Swaps in a minibinder against bacterial tRNA-specific adenosine deaminase

The target is bacterial tRNA-specific adenosine deaminase: MDDAGFMRVALAEAAKAAASGEVPVGAVVVCGGKVFARGANRPIAASDPTAHAEIVALRRAARRRGNYRLPDCDLYVTVEPCAMCLGALVQTRIRRLVFGAPDPKAGAVSSTMRFPFERLNHRPEVLAGILAAESSALLRDFFRERRNS

The starting binder, and first baseline, is: QSSDFERFARYYRKLAKGFTPDELRELIEIYEEDLEDDDDDDDDSEESLALTKIFLSASKEELRRRQQ

The predicted pose of the binder on its target:
Amino acid sequence: MDDAGFMRVALAEAAKAAASGEVPVGAVVVCGGKVFARGANRPIAASDPTAHAEIVALRRAARRRGNYRLPDCDLYVTVEPCAMCLGALVQTRIRRLVFGAPDPKAGAVSSTMRFPFERLNHRPEVLAGILAAESSALLRDFFRERRNS
Amino acid sequence: QSSDFERFARYYRKLAKGFTPDELRELIEIYEEDLEDDDDDDDDSEESLALTKIFLSASKEELRRRQQ
């Protein structure tokens, strides 16, 4: 798979979140060019304010690896990560962050803040905008359905 | 509930058209592994597992469609 292919897998996870009444965010951890772990946003279902798609995927990847460090892995997420998730990403030493749509309300890469990777002990490569239109459409449709109900 | 499943099944069928045949085969293996895992202490809902079954079926259908 290429970056768009892995982001499509993350969008499938986002669709699962939406079907469960969660904000549709999906994440995929890719190691060695293969899908290694997946996560869907679930803070409502888990009663856990930290159960964002990125955290779910990173925890699953770390558990599967037997190590919380994932320096050979890339993280794909459909929406710009918040500051909490970027902090978790630093702890895992993720090599590359790829995200879709910007999040003007909570995104911490460059929307609500410019996350200070350079002041920390790890800096991932960052690529924005992969399938951003698809991620944005899924979010827009989710919030439109809730407004009309 | 059935309308949500049908909507997201249709959503996934559109996504599946963007995968190559090799990618679809990889996804089929991934989704089959999820459904065979009896260690289900995570919080995945019955709805999430039902969607995984739908995604698996849609991936197989798309792969067969391309073999025409």

All structures and binding outcomes here are computed predictions, and none comes from an experiment.

Q: Binder E23 and E26, in helix 2, both touch target M1, and E23 lies near the similarly charged target D2. Assume E23L and E26V are introduced. Is binding predicted to drop?

A: Yes, it is predicted to drop sharply. L23 reaches target M1 and V9, but V26 has no steady partner, and binder G18 and F19 lose contacts. That disturbance may outweigh any relief from charge repulsion.

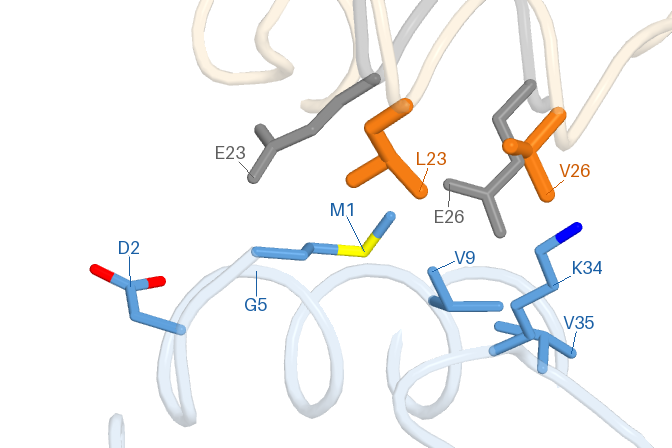
E23L and E26V, with old side chains in gray, new ones in orange, and target residues including M1, D2 and V9 in blue. Here and below, any dashes link polar atoms that lie close in one sampled model; only those that persist from model to model count as bonds in the text.

Q: Binder D44, in a loop, forms a salt bridge with target R60, while binder E47, in helix 3, grazes target A19 and S20. Do D44E and E47F undermine the baseline?

A: Yes, predicted binding weakens. E44 keeps the bridge and F47 rests against target A19, but binder R7 loses its bridge to target E145. Neither swap can be blamed alone.

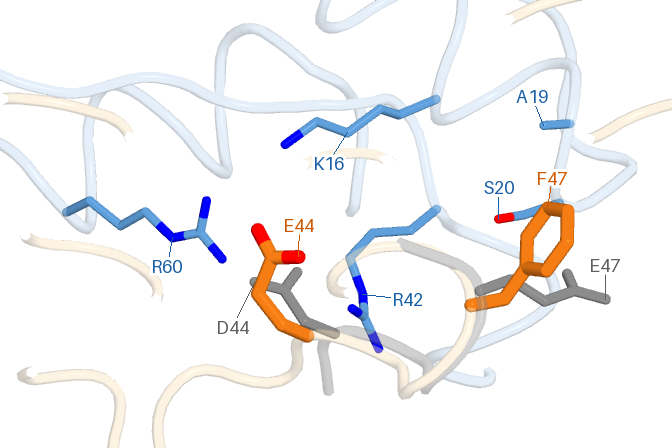
D44E and E47F near target A19, S20 and R60.

Q: Binder L15, in helix 1, lies against target L11 and A12, and binder E26 meets target M1. What is the expected effect of L15M with E26Y?

A: They are expected to diminish binding. M15 keeps both partners, and Y26 adds contact with target K34 and a hydrogen bond to the target V35 backbone. Losses at binder F19, D43 and F55 may outweigh these gains.

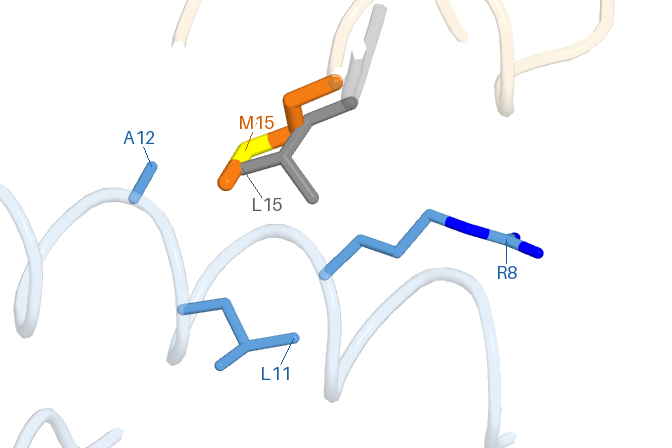
L15M beside target R8, L11 and A12.

Q: Binder F19, in a loop, covers target G5, R8 and V9, and binder L27, in helix 2, touches target M1 and V9. Do F19Y and L27Y compromise binding?

A: Yes, severely in the prediction. The binder can no longer be placed on the target with confidence, so contacts offer no explanation. Perhaps this largely nonpolar patch cannot accommodate the added bulk and hydroxyl groups.

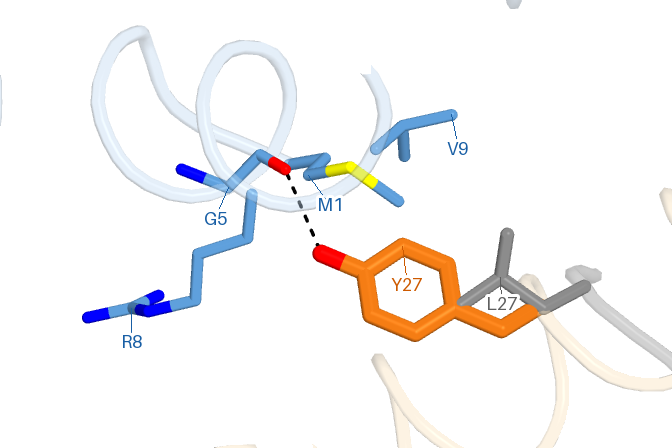
L27Y with target M1, G5, R8 and V9.

Q: In helix 3, binder E47 skims target A19 and S20, and binder T52 hydrogen-bonds to target K16. Would you expect E47Y and T52A to help engagement?

A: No, they are expected to hinder it. Y47 still only skims the surface, A52 cannot make the hydrogen bond, and the binder's acidic loop loses contacts with target R42 and R60. These polar losses plausibly contribute.

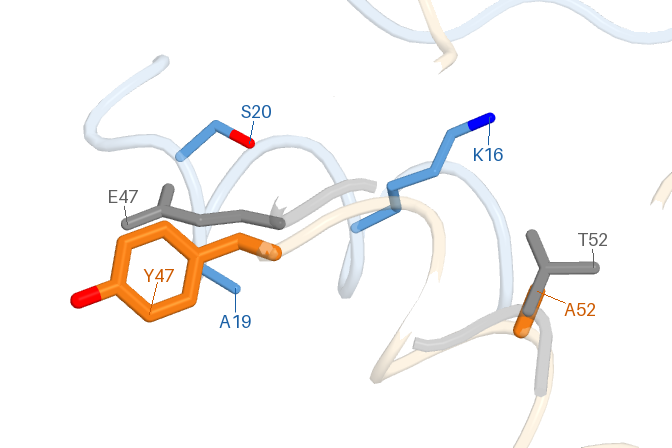
E47Y and T52A near target K16, A19 and S20.

Q: Binder L15 sits against the nonpolar target L11 and A12. Assume L15R is introduced alone. Is binding predicted to drop?

A: Yes, the predicted drop is large. R15 turns to a salt bridge with target E134, while binder Y12, G18 and F19 lose contacts. A charge pair appears to be a poor substitute for hydrophobic packing here.

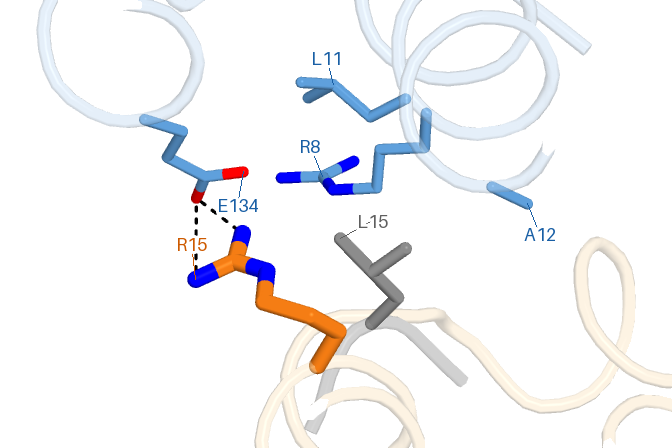
L15R with target L11, A12 and E134.

Q: Binder F19 spans target G5, R8 and V9, and binder E23 touches target M1 near target D2. Do F19L and E23D undermine the baseline?

A: Yes, modelled binding is weaker. D23 still meets target M1, but L19 retains only target R8. Leucine probably cannot cover as much surface as the aromatic ring.

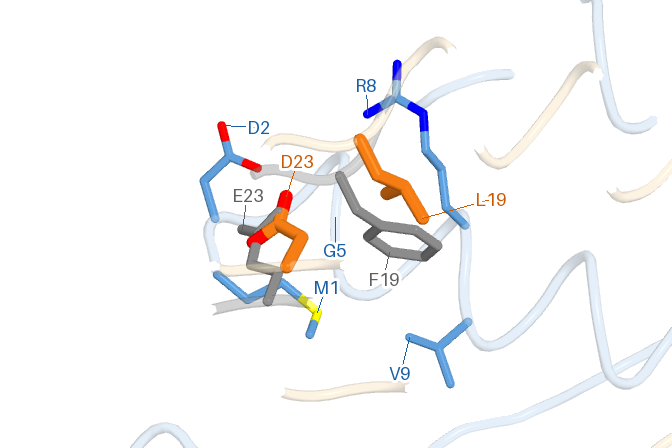
F19L and E23D near target M1, G5, R8 and V9.

Q: Binder T52 hydrogen-bonds to target K16. What is the expected effect of T52D?

A: It is expected to enhance binding, and this design becomes the baseline. D52 forms salt bridges with target K16 and R38, despite the nearby acidic target E13. Binder Y12 gains a hydrogen bond to the target A12 backbone, and binder Y31 gains one to target R38. The benefit may owe as much to these adjustments as to the charge itself.

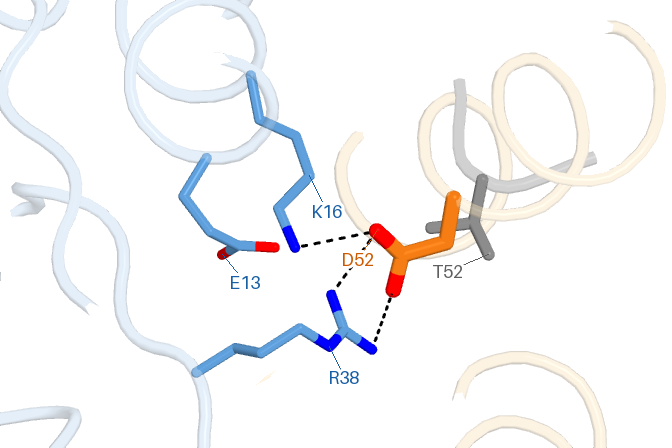
T52D among target E13, K16 and R38.

Q: Binder D4, in helix 1, has no lasting contact with the target. Does D4A compromise binding?

A: No, predicted binding is about the same, and the swap is not kept. A4 also lacks a partner, which probably explains the indifference.

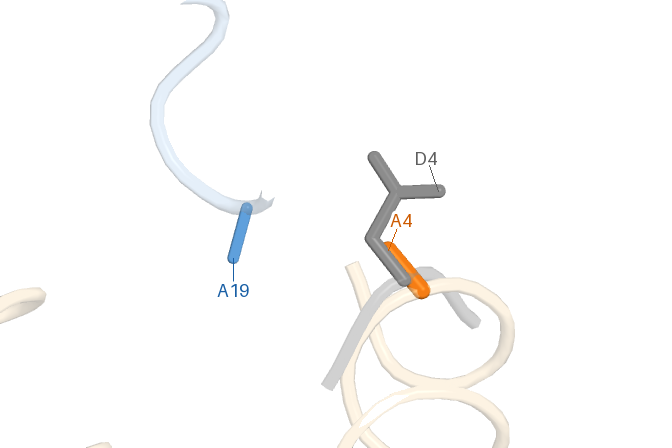
D4A shown with target A19.

Q: Binder R7, in helix 1, pairs with target E145, and binder Y31, in helix 2, leans on and hydrogen-bonds to target R38. Would you expect R7K and Y31Q to help?

A: No, they are expected to hinder engagement. K7 keeps the salt bridge, but both Q31 and binder D52 lose their hold on target R38. The tyrosine may help position that arginine, though the paired swaps leave this unproven.

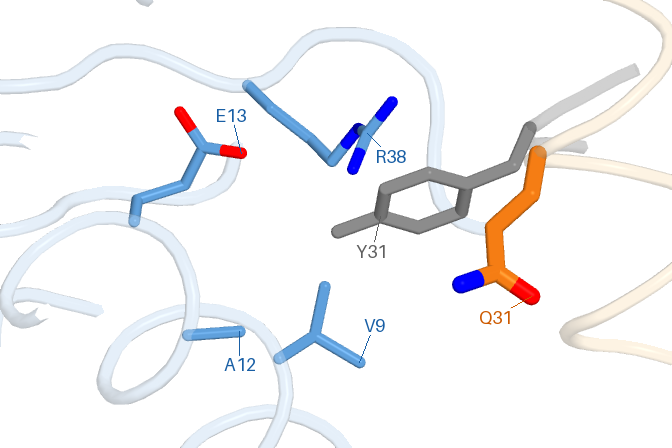
Y31Q near target E13 and R38.

Q: Binder R7 bridges to target E145, and binder L15 contacts target L11 and A12. Assume R7A and L15P are introduced. Is binding predicted to drop?

A: Yes, it is predicted to fall steeply. Both new residues make only glancing contact, and binder F8 and Y12 lose interactions. Alanine removes the charge, and proline probably distorts helix 1.

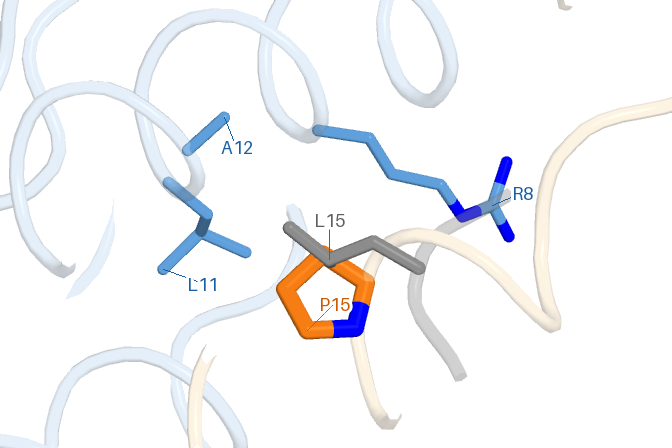
L15P beside target R8, L11 and A12.

Q: Binder F19 now covers target M1, G5, R8 and V9, and binder S48, in helix 3, hydrogen-bonds to target K16. Do F19L and S48R undermine the baseline?

A: Yes, predicted binding is far weaker. L19 again holds only target R8, and R48 brings positive charge close to target K16, R42 and R60. Lost packing and repulsion probably add up.

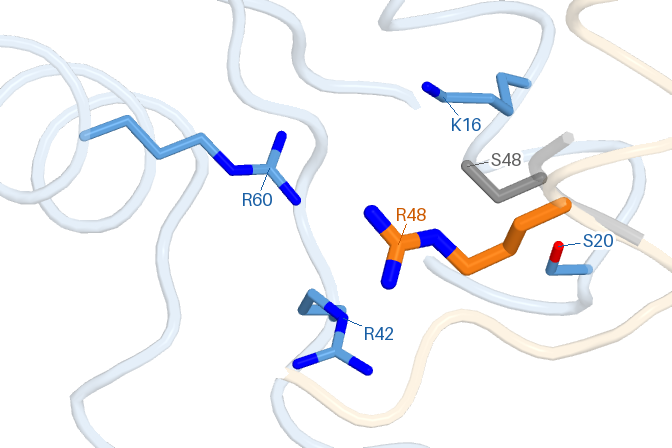
S48R among target K16, R42 and R60.

Q: Binder D37, in a loop, brushes target R64, and binder D52 bridges to target K16 and R38. What is the expected effect of D37S with D52R?

A: They are expected to have little effect, and the baseline stays. S37 has no stable partner, and R52 gives up both bridges and sits near the positive target K16. The contacts do not explain this tolerance, which suggests that a negative charge at position 52 is not essential.

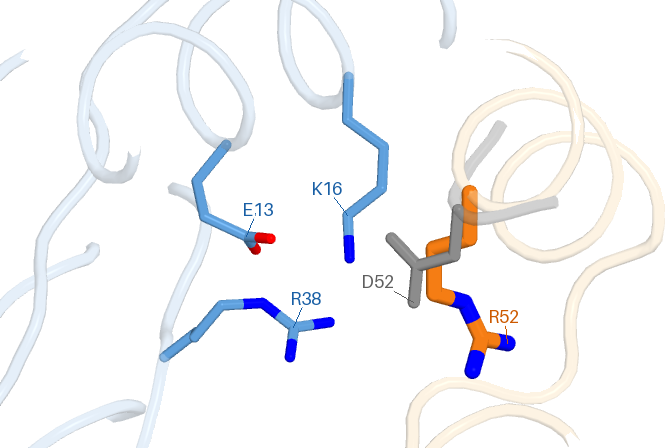
D52R among target E13, K16 and R38.

Q: Binder Y12, in helix 1, touches target A12 and A15 and hydrogen-bonds to the former's backbone. Binder I30, in helix 2, touches target V35. Do Y12T and I30F compromise binding?

A: No, they are predicted to strengthen it, and both join T52D in the baseline. T12 makes no steady contact, while F30 spreads across target V35, F36 and R38. The broader ring is a plausible source of the gain, but neither swap is tested alone.

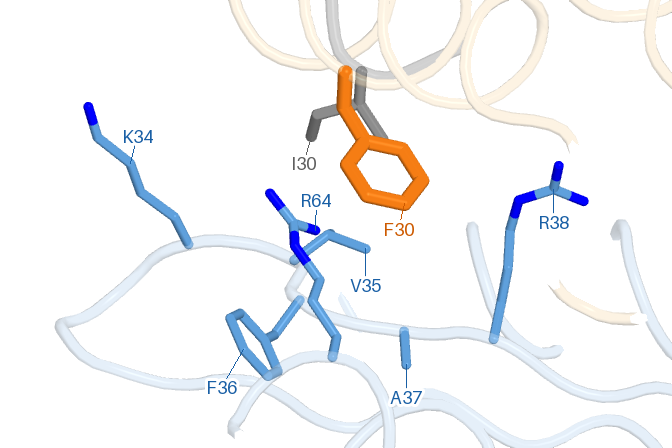
I30F beside target V35, F36 and R38.

Q: Binder L27 meets target V9, and binder F55, in helix 3, meets target A12. Would you expect L27F and F55Q to help?

A: No, they are expected to hinder engagement. F27 reaches target V9 and A12, and Q55 still touches the latter, so the contacts give no clear cause. Polar glutamine may suit this nonpolar spot less well.

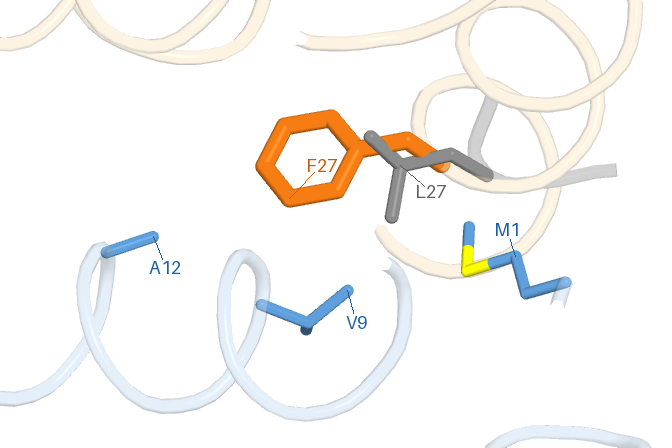
L27F near target M1, V9 and A12.

Q: Binder E26 now only brushes target M1. Assume E26F is introduced. Is binding predicted to drop?

A: Yes, it is predicted to drop. F26 finds no steady partner, so the swap may simply leave a hydrophobic ring exposed to water.

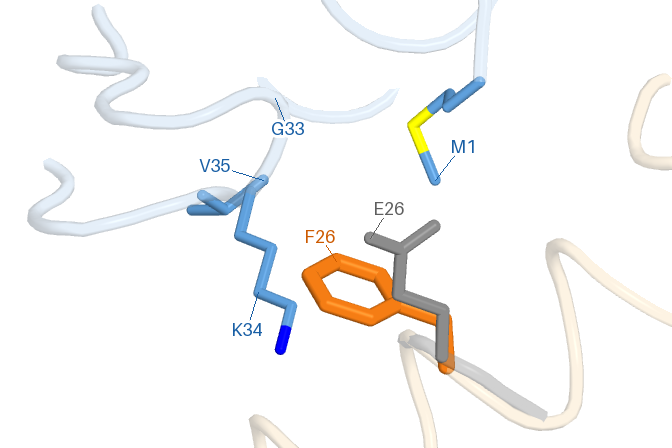
E26F with target M1, K34 and V35.

Q: Binder D4 now touches target A19, while binder D37 has no regular partner. Do D4A and D37E undermine the baseline?

A: No, the design keeps pace in the prediction, though it is not adopted. A4 maintains the contact and E37 only grazes target R64, suggesting that both positions are peripheral.

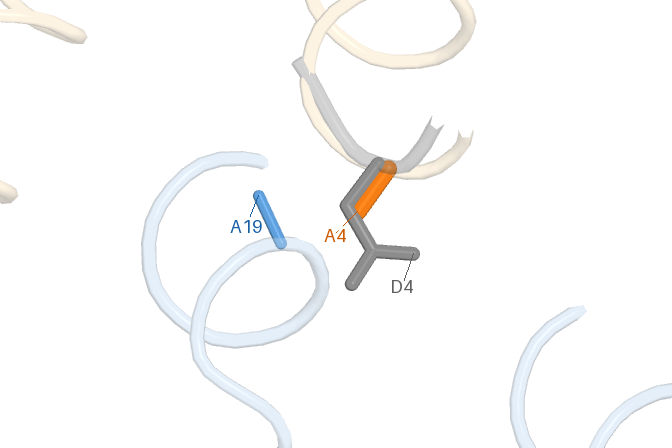
D4A beside target A19.

Q: Binder F8, in helix 1, lies across target A15, K16 and A19. What is the expected effect of F8H?

A: It is expected to make little difference, and F8 stays. H8 touches the same residues, so a smaller, more polar ring seems sufficient.

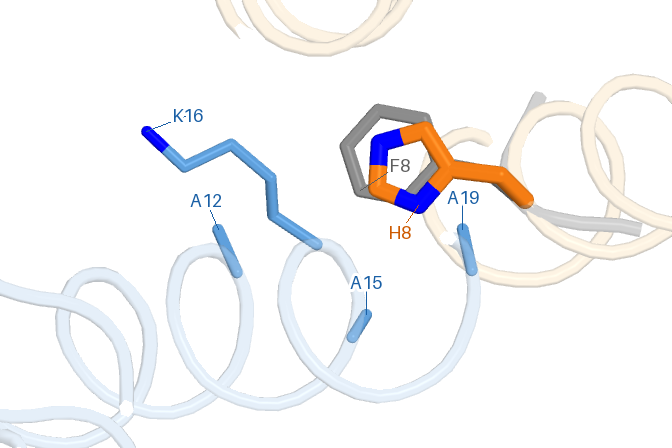
F8H near target A15, K16 and A19.

Q: Binder F8 contacts target A15, K16 and A19, and binder D37 remains unpartnered. Do F8H and D37E together compromise binding?

A: No, predicted binding is essentially intact, and the baseline is unchanged. H8 again preserves the ring's contacts and E37 makes no lasting ones, consistent with both swaps being tolerated.

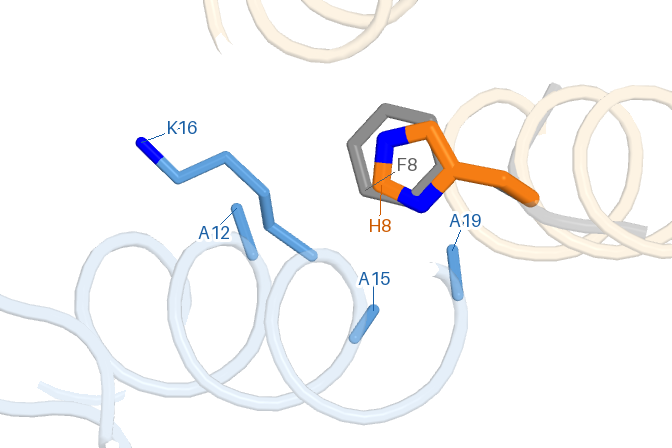
F8H with target A12, A15, K16 and A19.

The best design overall carries Y12T, I30F and T52D, and is predicted to bind far better than the starting binder, with a confidently modelled interface. Its sequence is: QSSDFERFARYTRKLAKGFTPDELRELIEFYEEDLEDDDDDDDDSEESLALDKIFLSASKEELRRRQQ

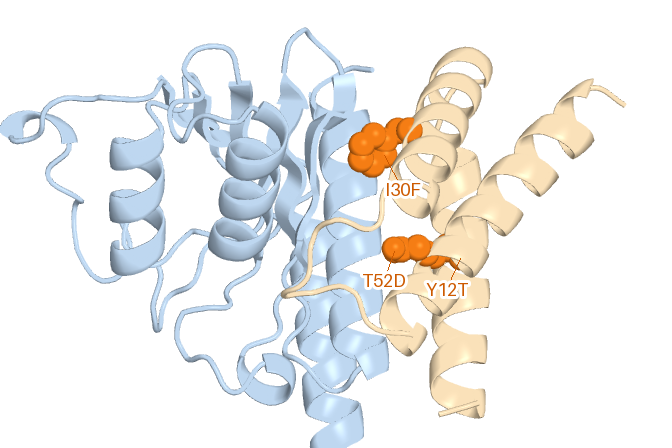
The final complex, with the target in pale blue, the binder in pale orange and the side chains changed by Y12T, I30F and T52D as orange spheres.

Against this target, the predictions favor hydrophobic packing supported by polar contacts. They favor leucine at binder position 15, against target L11 and A12, and phenylalanine at binder position 19, over target M1, G5, R8 and V9. Paired swaps also support keeping binder L27 and F55 by target V9 and A12, binder F30 (introduced with T12) across target V35, F36 and R38, and binder Y31 beside that arginine. Binder position 8 accepts phenylalanine or histidine.

The target's basic K16, R38, R42 and R60 are met in the best design by small polar or acidic binder residues: D34, D40, D43, S48 and D52. Aspartate is favored over threonine at binder position 52, although arginine holds level there when paired with D37S. The predictions disfavor arginine at binder position 15 and an exposed phenylalanine at 26, as well as designs with proline at 15, leucine or tyrosine at 19, or arginine at 48.